Antibody Fv against a histidine phosphatase family protein

The binder covered a charged surface, formed by two helical stretches and the adjoining loop, on a histidine phosphatase family protein from an Acidimicrobiia bacterium. However plausible, all structures and binding effects here were computed, not measured.

Target: MELYLVRHGVTTETGSRLTGRIPGVALSDAGREQAEATARFLAPQKVSTVYTSPVQRCSETAAIISREISTRARNERRVQEVDYGAWQGRTLNSLRKLKAWQALFVAPARFRFPDGETLAEAQHRAVSAIEEIAERHPRERVVVVSHADIIRVTLAHYLGMPLDMVHRLDVRPASVSKVILNPGSFPTVAVVNHQTS

Starting Fv: VH: QVQLQQPGAELVKPGASVKLSCKASGYTFTSHDMHWVKQRPGRGLEWIGRISPYTGRTKYNEKFKSKATLTVDKPSSTAYMQLSSLTSEDSAVYYCAREEIGLLIAMAYWGQGTTVTVSS VL: QAVVTQESALTTSPGETVTLTCRSSTGAIKDSHIVNWVQEKPDHLFTGLIGGTDIRVPGVPARFSGSLIGNKAALTITGAQTEDEAIYFCALLLKKEWVFGGGTKLTVL

The two are predicted to dock like this:
């Protein structure tokens, strides 16, 4: 399987608020334009299937891709956003003032979002979903639309990168990363954070 | 409630142009693509094209590229389709239909249609 | 170009299960395809029923379901009702263009 990991386009809250799984947060006009550019990039790649986080910003990105490539998209709940727990909905400026903010970036592998999950738990569910998708599509090209932290932990897994180093990976809005998961071969991370616009 | 309001009828002469309107209400107009569909008696449905209201980006059925022009007016939440160089073949009912966001990707909500009659 | 073919007419009775089919001249309709089902009632009253091949539009009765059967897309009405008498169109998204079938007239007696 050739896997294309796509981060959703920007929302009005991207870069200012940790929205997590809050409903009703749509793509901005700029985010829709980004998703359209990514869709045009993917169109010649002969993608057979699109999977997406059910969170609105991802499902809207996936729908734009799905129309452009004429390929049906489906929900995959295990690639939904990290459960940020008590941090969900807070501004990044307020979160940066917390001592726990430093712990997230110093030792992310040990960090648990208050009333939420760990990055290790998020990595496990995302990788489990991707491995099952690879079994269903062993010789196909597949898109998975998800979130920056989910794509980071997924790439970290296939690179053999310790989770404490996960923030060394940059994953920008509507970027495309590529992982090759062919049967009988070792995984290859072929592309990280490719910008289409 | 989602509503798409279209004029009931347009009587036009051969060779003229007509601009059909579709006034949307009950939702955020710029968040949903708008489709246009033609129906002739005893002939099924023909998809004409779609427009994204916030970018103005369009996709047309190849058969209609030289016939139809899709536009929007964001302040009035109105989609338009102009039909040019009208012939008797253009006599039909024309519908606007709103696409759903997300994985549904469906023409779920339809206007009542505008009957265009091309007659001398 | 692509031709999408449907049964021209079907007859059923209240309470019966009926299946309408949709075929493409370009080949089998697969899980990767996007299929819509639309209902036309008298006086040009169109309502979307199914999108994304098998997802009901919100507010559509649960007796309507979309699926793939063999090489075709299918609309199944489980426990047909008299108000389901209508014309049913499928549409298939091919190369970014929607292609409608010819429609199936369903009679409920």
């Amino acid at each position: 399987m050739e896997l294309y990991l796509v981060r959703h386009g920007v929302t009005t809250e991207t870069g200012s608020r940790l929205t997590g799984r809050i409903p009703g947060v749509a793509l901005s006009d700029a985010g829709r334009e980004q998703a359209e550019a990514t869709a045009r990039f993917l169109a010649p790649q002969k993608v057979s299937t699109v999977y997406t986080s059910p969170v609105q910003r991802c499902s809207e990105t996936a729908a734009i891709i799905s129309r452009e490539i004429s390929t049906r998209a489906r929900n995959e709940r295990r690639v939904q956003e990290v459960d940020y727990g008590a941090w969900q909905g807070r501004t990044l400026n307020s979160l940066r003032k917390l001592k726990a903010w430093q712990a997230l970036f110093v030792a992310p592998a040990r960090f648990r979002f208050p009333d939420g999950e760990t990055l290790a738990e998020a990595q496990h569910r995302a990788v489990s979903a991707i491995e099952e998708i690879a079994e269903r599509h062993p010789r196909e090209r597949v898109v998975v639309v998800s979130h920056a932290d989910i794509i980071r932990v997924t790439l970290a897994h296939y690179l053999g990168m310790p989770l404490d180093m996960v923030h060394r990976l940059d994953v920008r809005p509507a970027s495309v990363s590529k992982v090759i998961l062919n049967p009988g071969s070792f995984p290859t991370v072929a592309v990280v954070n490719h910008q289409t616009s | 409630q989602v509503q798409l309001q279209q004029p009931g009828a347009e009587l036009v002469k051969p060779g003229a142009s007509v601009k059909l309107s579709c006034k949307a209400s009950g939702y955020t107009f710029t968040s949903h693509d708008m489709h246009w569909v033609k129906q002739r008696p005893g002939r099924g449905l023909e998809w004409i094209g779609r427009i994204s209201p916030y970018t103005g980006r369009t996709k047309y059925n190849e058969k209609f590229k030289s016939k139809a022009t899709l536009t929007v007016d964001k302040p009035s939440s109105t989609a338009y389709m102009q039909l040019s160089s009208l012939t008797s073949e253009d006599s039909a009912v024309y519908y606007c239909a709103r696409e759903e966001i997300g994985l549904l990707i469906a023409m779920a909500y339809w206007g009542q249609g505008t009957t265009v009659t091309v007659s001398s | 170009q692509a031709v999408v073919t449907q049964e021209s007419a079907l007859t059923t009775s209240p309470g019966e299960t009926v299946t309408l089919t949709c075929r493409s001249s370009t080949g089998a309709i697969k899980d990767s395809h996007i299929v819509n089902w639309v209902q036309e009632k008298p006086d040009h009253l169109f309502t979307g029923l199914i999108g994304g091949t098998d997802i009901r539009v919100p507010g559509v009765p649960a007796r309507f379901s979309g699926s793939l059967i063999g090489n075709k897309a299918a609309l199944t009405i489980t426990g047909a009702q008299t108000e389901d008498e209508a014309i049913y169109f499928c549409a298939l998204l091919l190369k970014k263009e929607w292609v409608f079938g010819g429609g199936t007239k369903l009679t409920v007696l």

Numbering is sequential along each chain, and residues without a VH or VL label belong to the target. Each round mutated the template, meaning the best design up to that point.

Round 1. VH L103I altered a CDR-H3 leucine lying against T52, A73 and R74, and VL I34E a CDR-L1 isoleucine against T71 and R72. With both made, the binder was predicted to grip far more loosely, and the template stayed. No reliable pose emerged, so whether the shifted branching or the new charge was responsible remained unknown.

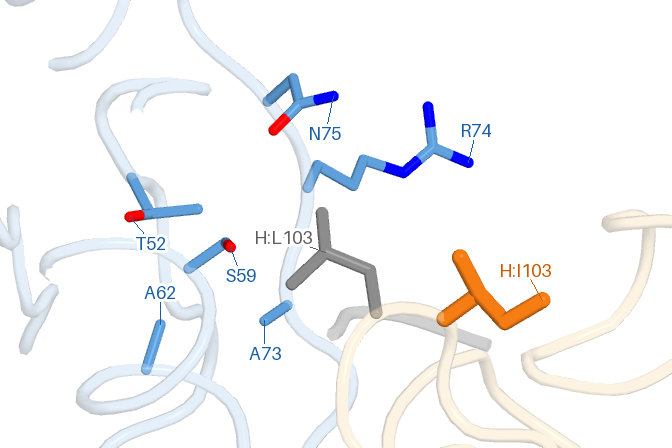
VH L103I, overlaid on the template's pose near T52, A73 and R74, with the old side chain gray, the new one orange and target residues blue. Throughout, dashed lines are the polar contacts of just the one model drawn; the description keeps to bonds found in a majority of the models.

Round 2. VH T55S removed a methyl group from a CDR-H2 threonine touching E33. The predicted effect was stronger binding, and the variant became the template. The serine only grazed E36. Less bulk may have let the loop settle against the acidic helix, though the contacts offered no clear explanation.

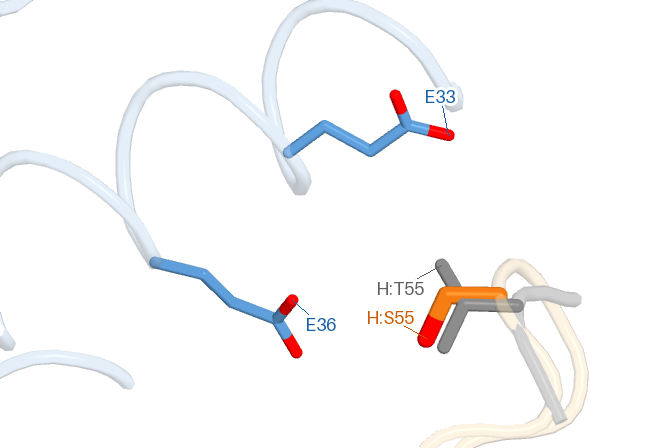
VH T55S beside E33 and E36.

Round 3. VL L93D and VL K96N changed CDR-L3, where the leucine touched S70 and the lysine made a salt bridge to E68 and a backbone hydrogen bond to S70. Binding-wise, the modelled variant was severely impaired and was dropped. The aspartate hydrogen-bonded to S70 and the asparagine to the E68 backbone, but the salt bridge vanished. Removing positive charge while adding negative charge near E68 probably outweighed the new bonds.

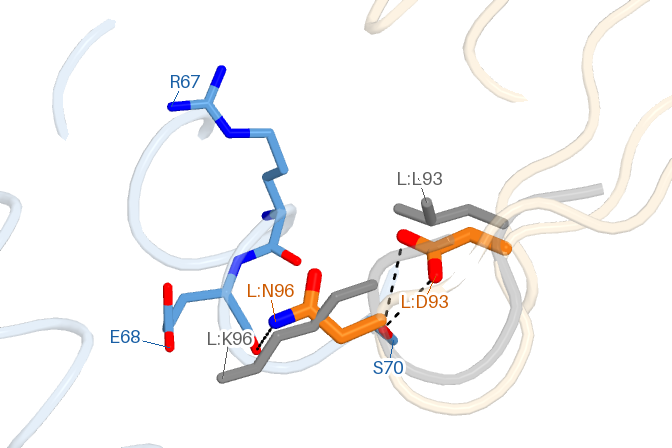
VL L93D and VL K96N with R67, E68 and S70.

Round 4. VH Y54I replaced a CDR-H2 tyrosine that lay along D29, R32 and E36 and hydrogen-bonded to E36. VL G52V replaced a CDR-L2 glycine whose backbone bonded to R72. Predicted affinity was neither gained nor lost, and the template stood. The isoleucine met R32 and E33, and the valine added contact with R72, while VL D31 lost its salt bridge there. Gains and losses may have cancelled.

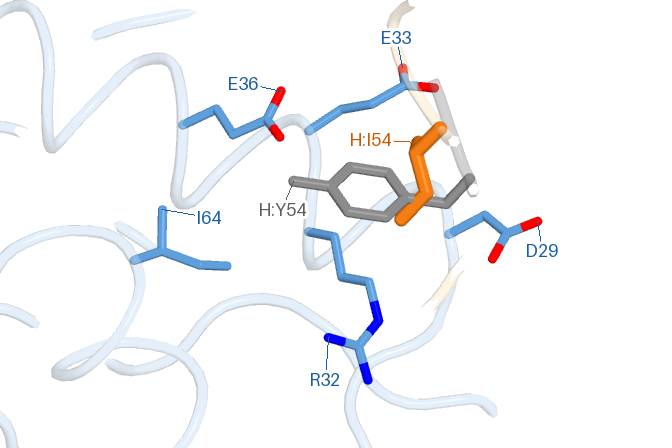
VH Y54I with D29, R32, E33 and E36.

Round 5. VH I105L changed a CDR-H3 residue resting on A63 and R67, and VL S32N a CDR-L1 residue bonded backbone to backbone with R72. In computed binding, the pair was an improvement and was carried forward. The leucine kept only R67, the asparagine kept the backbone bond, and VH R50 came to lean on R67. A better fit around R67 was plausible, but neither mutation was tested alone.

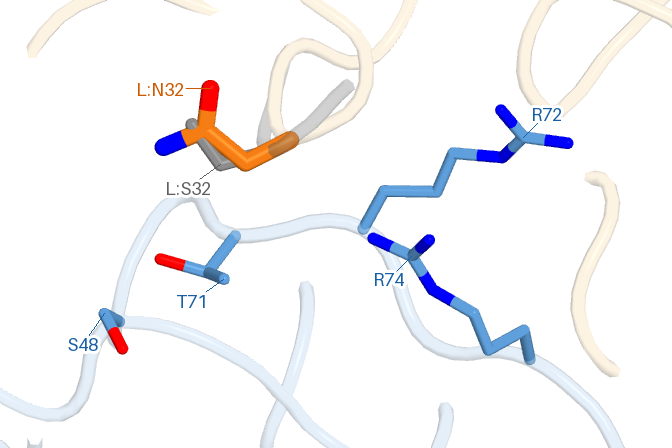
VL S32N near T71, R72 and R74.

Round 6. VH R50G removed a CDR-H2 arginine that touched R67 despite their like charges, and VL N32W enlarged the residue backbone-bonded to R72. This binder fell far short of the template in predicted binding and was discarded. The tryptophan preserved the bond, but the glycine made no lasting contact, and VH Y54 left R32 and E36. Lost support for R67 or the tryptophan's bulk could have been responsible.

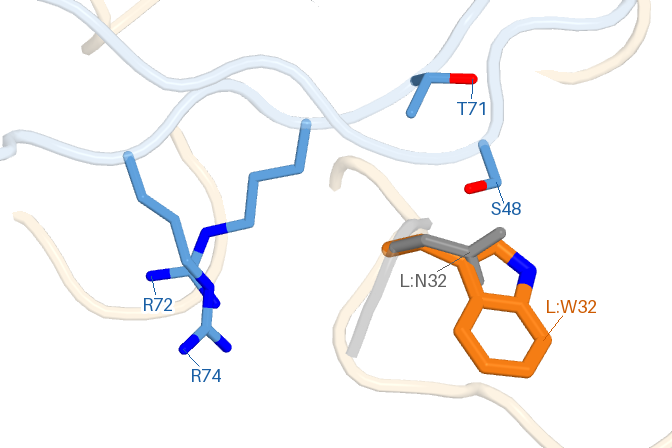
VL N32W near T71, R72 and R74.

Round 7. VH R50H changed the same arginine beside R67, and VL G52M the glycine bonded to R72. Once both were made, the modelled grip was about as tight as before, so the template remained. The histidine still touched R67, and the methionine traded the backbone bond for contact with R72 and A73. Filling the space beside R67 perhaps mattered more than the charge there.

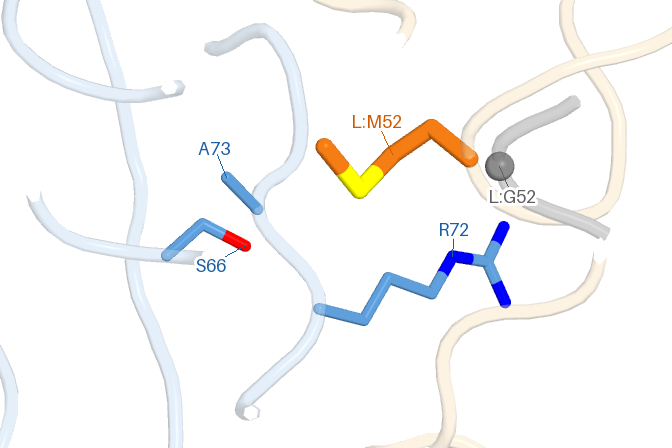
VL G52M with S66, R72 and A73.

Round 8. VH G102L added a side chain where CDR-H3 brushed S59 and A63, and VL N32K altered the backbone partner of R72. Binding was predicted to get neither stronger nor weaker, and neither mutation was kept. The leucine reached Q56 and the lysine retained the backbone bond. VH R57 gained a salt bridge to E33 while VH Y54 left R32 and E36, apparently an even exchange.

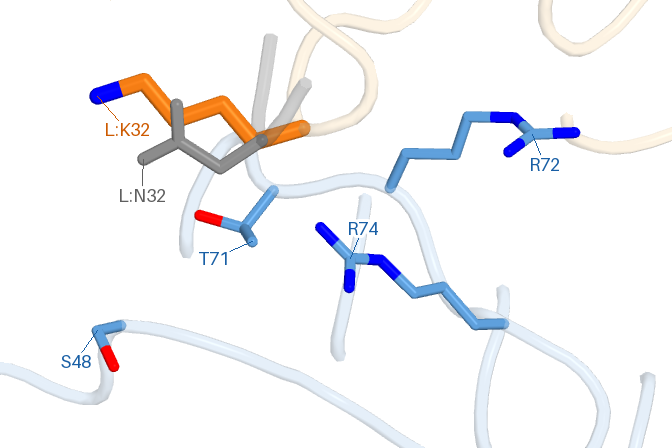
VL N32K near T71, R72 and R74.

Round 9. VH R50Q and VH E99P changed two neighbors of R67, the arginine touching it and the CDR-H3 glutamate salt-bridged to it. Binding-wise, the variant was heavily impaired in the model and was rejected. The glutamine hydrogen-bonded to R67, but the proline made no steady contact, and VH D33 lost its own bridge to R67. Stripping R67 of acidic partners was the likeliest cause, although proline may also have distorted the loop.

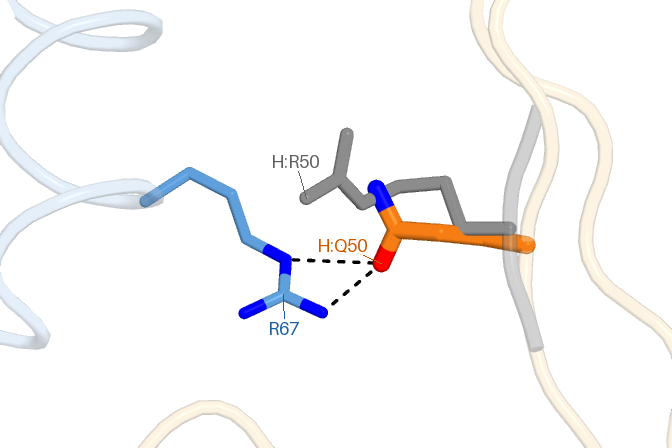
VH R50Q beside R67.

Round 10. VH G102L again replaced the glycine near S59 and A63, now with VL N32S restoring serine opposite R72. Expected affinity neither rose nor fell, leaving the template in place. The leucine again touched Q56 and the backbone bond to R72 persisted. The resemblance to round 8 suggested that the side chain at VL 32 mattered little among serine, asparagine and lysine.

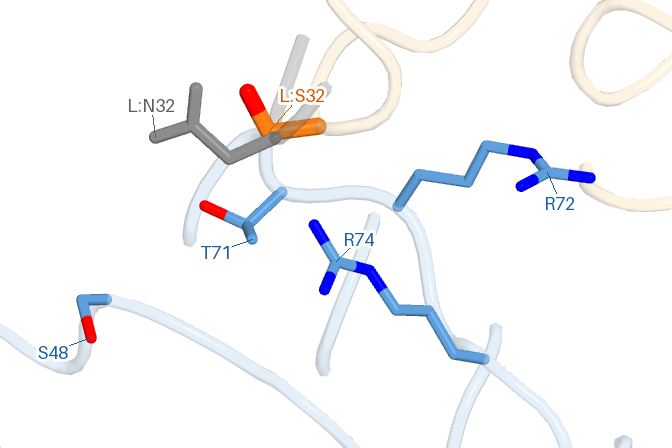
VL N32S near T71, R72 and R74.

Round 11. VH L103F enlarged the leucine lying against T52, S59, A73 and R74. In predicted binding this was a step backward, and the leucine stayed. The ring kept those contacts and added A63 and N75, while VH Y54 lost E33. The rigid ring may have fitted poorly and shifted the binder despite touching more of the target.

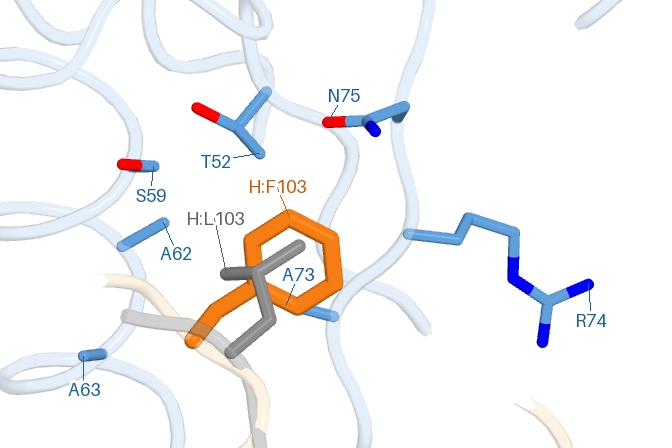
VH L103F with T52, S59, A63, A73, R74 and N75.

Round 12. VH L104M changed a CDR-H3 leucine with no consistent target contact, and VL N32S the residue backbone-bonded to R72. This binder was predicted to outperform the template and replaced it. The methionine reached A63 and A73, and the serine kept the bond. VH I101 gained R32 and VH R57 bridged to E33, while VH Y54 left R32 and E36. A flexible, nonpolar side chain plausibly suited the two alanines, though its effect was not isolated.

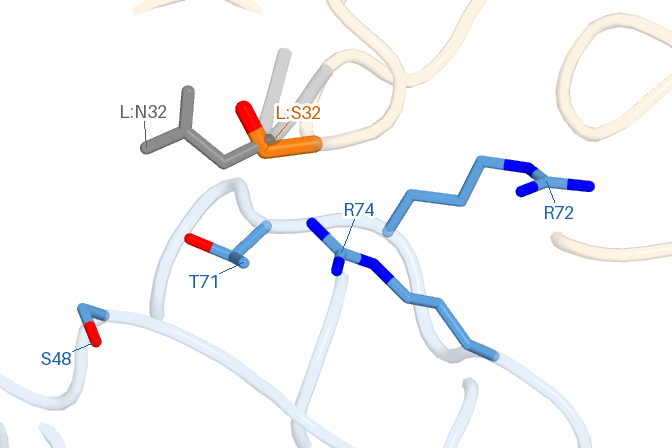
VL N32S near T71, R72 and R74.

Round 13. VL D31N neutralized a CDR-L1 aspartate salt-bridged to R72 and R74. With it, the binder was expected to grip about as tightly, and the aspartate was retained. The asparagine only skimmed both arginines, so those bridges seemingly contributed little, perhaps because water competed for the charges.

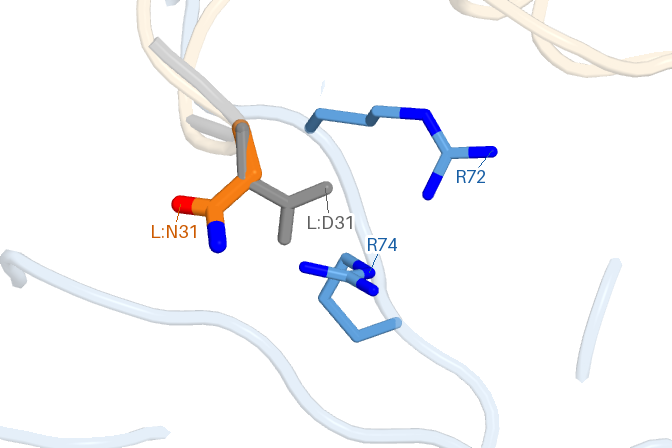
VL D31N with R72 and R74.

Round 14. VH Y54L replaced the tyrosine, which by then rested on D29 and E33. The modelled effect was neither stronger nor weaker binding, and the template was kept. The leucine held the same contacts, suggesting that neither ring nor hydroxyl was needed.

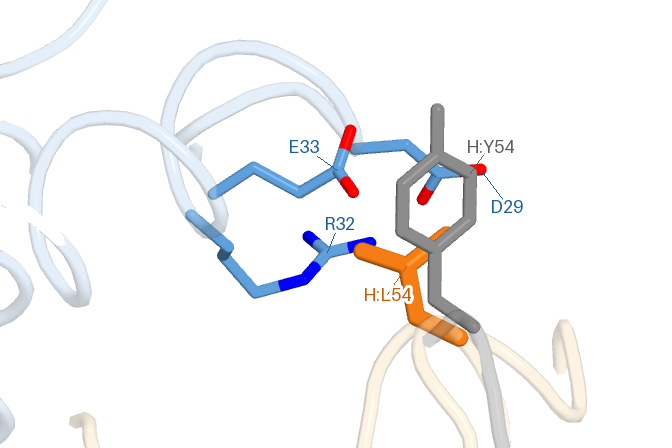
VH Y54L with D29, R32 and E33.

The best design was that of round 12, carrying VH T55S, VH L104M and VH I105L, with VL 32 back to serine. Its interface was modelled with confidence, and it was predicted to bind far better than the start.

Final Fv: VH: QVQLQQPGAELVKPGASVKLSCKASGYTFTSHDMHWVKQRPGRGLEWIGRISPYSGRTKYNEKFKSKATLTVDKPSSTAYMQLSSLTSEDSAVYYCAREEIGLMLAMAYWGQGTTVTVSS VL: QAVVTQESALTTSPGETVTLTCRSSTGAIKDSHIVNWVQEKPDHLFTGLIGGTDIRVPGVPARFSGSLIGNKAALTITGAQTEDEAIYFCALLLKKEWVFGGGTKLTVL

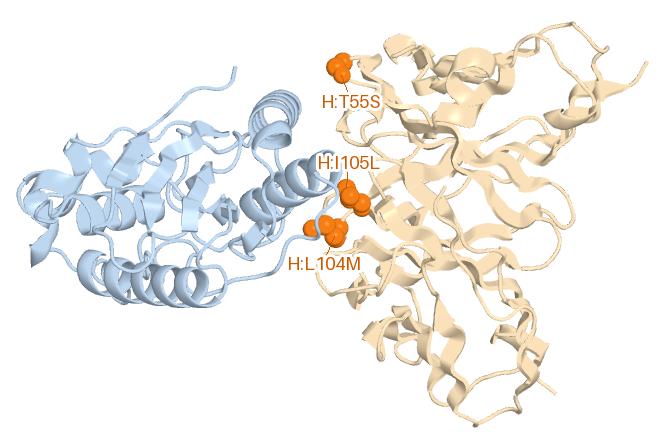
The final complex, with the target pale blue, the binder pale orange and side chains differing from the start as orange spheres.

Overall, the predictions favored surrounding R67 with acids at VH D33 and VH E99 and a sizeable side chain at VH 50, and pairing E68 with VL K96. They favored nonpolar CDR-H3 residues, with leucine at VH 103, methionine at VH 104 over A63 and A73, and leucine at VH 105. At the acidic helix, serine was preferred to threonine at VH 55, with VH R57 bridging E33 and E36. R72 was held by VL I34, VL D54 and the backbones of VL S32 and VL G52, while VL 31 and VH 54 tolerated change.

The predictions disfavored phenylalanine at VH 103 and, on the evidence of paired mutations only, losing the charged partners of R67 or E68. The combinations of VH L103I with VL I34E and of VH R50G with VL N32W were also ones to avoid.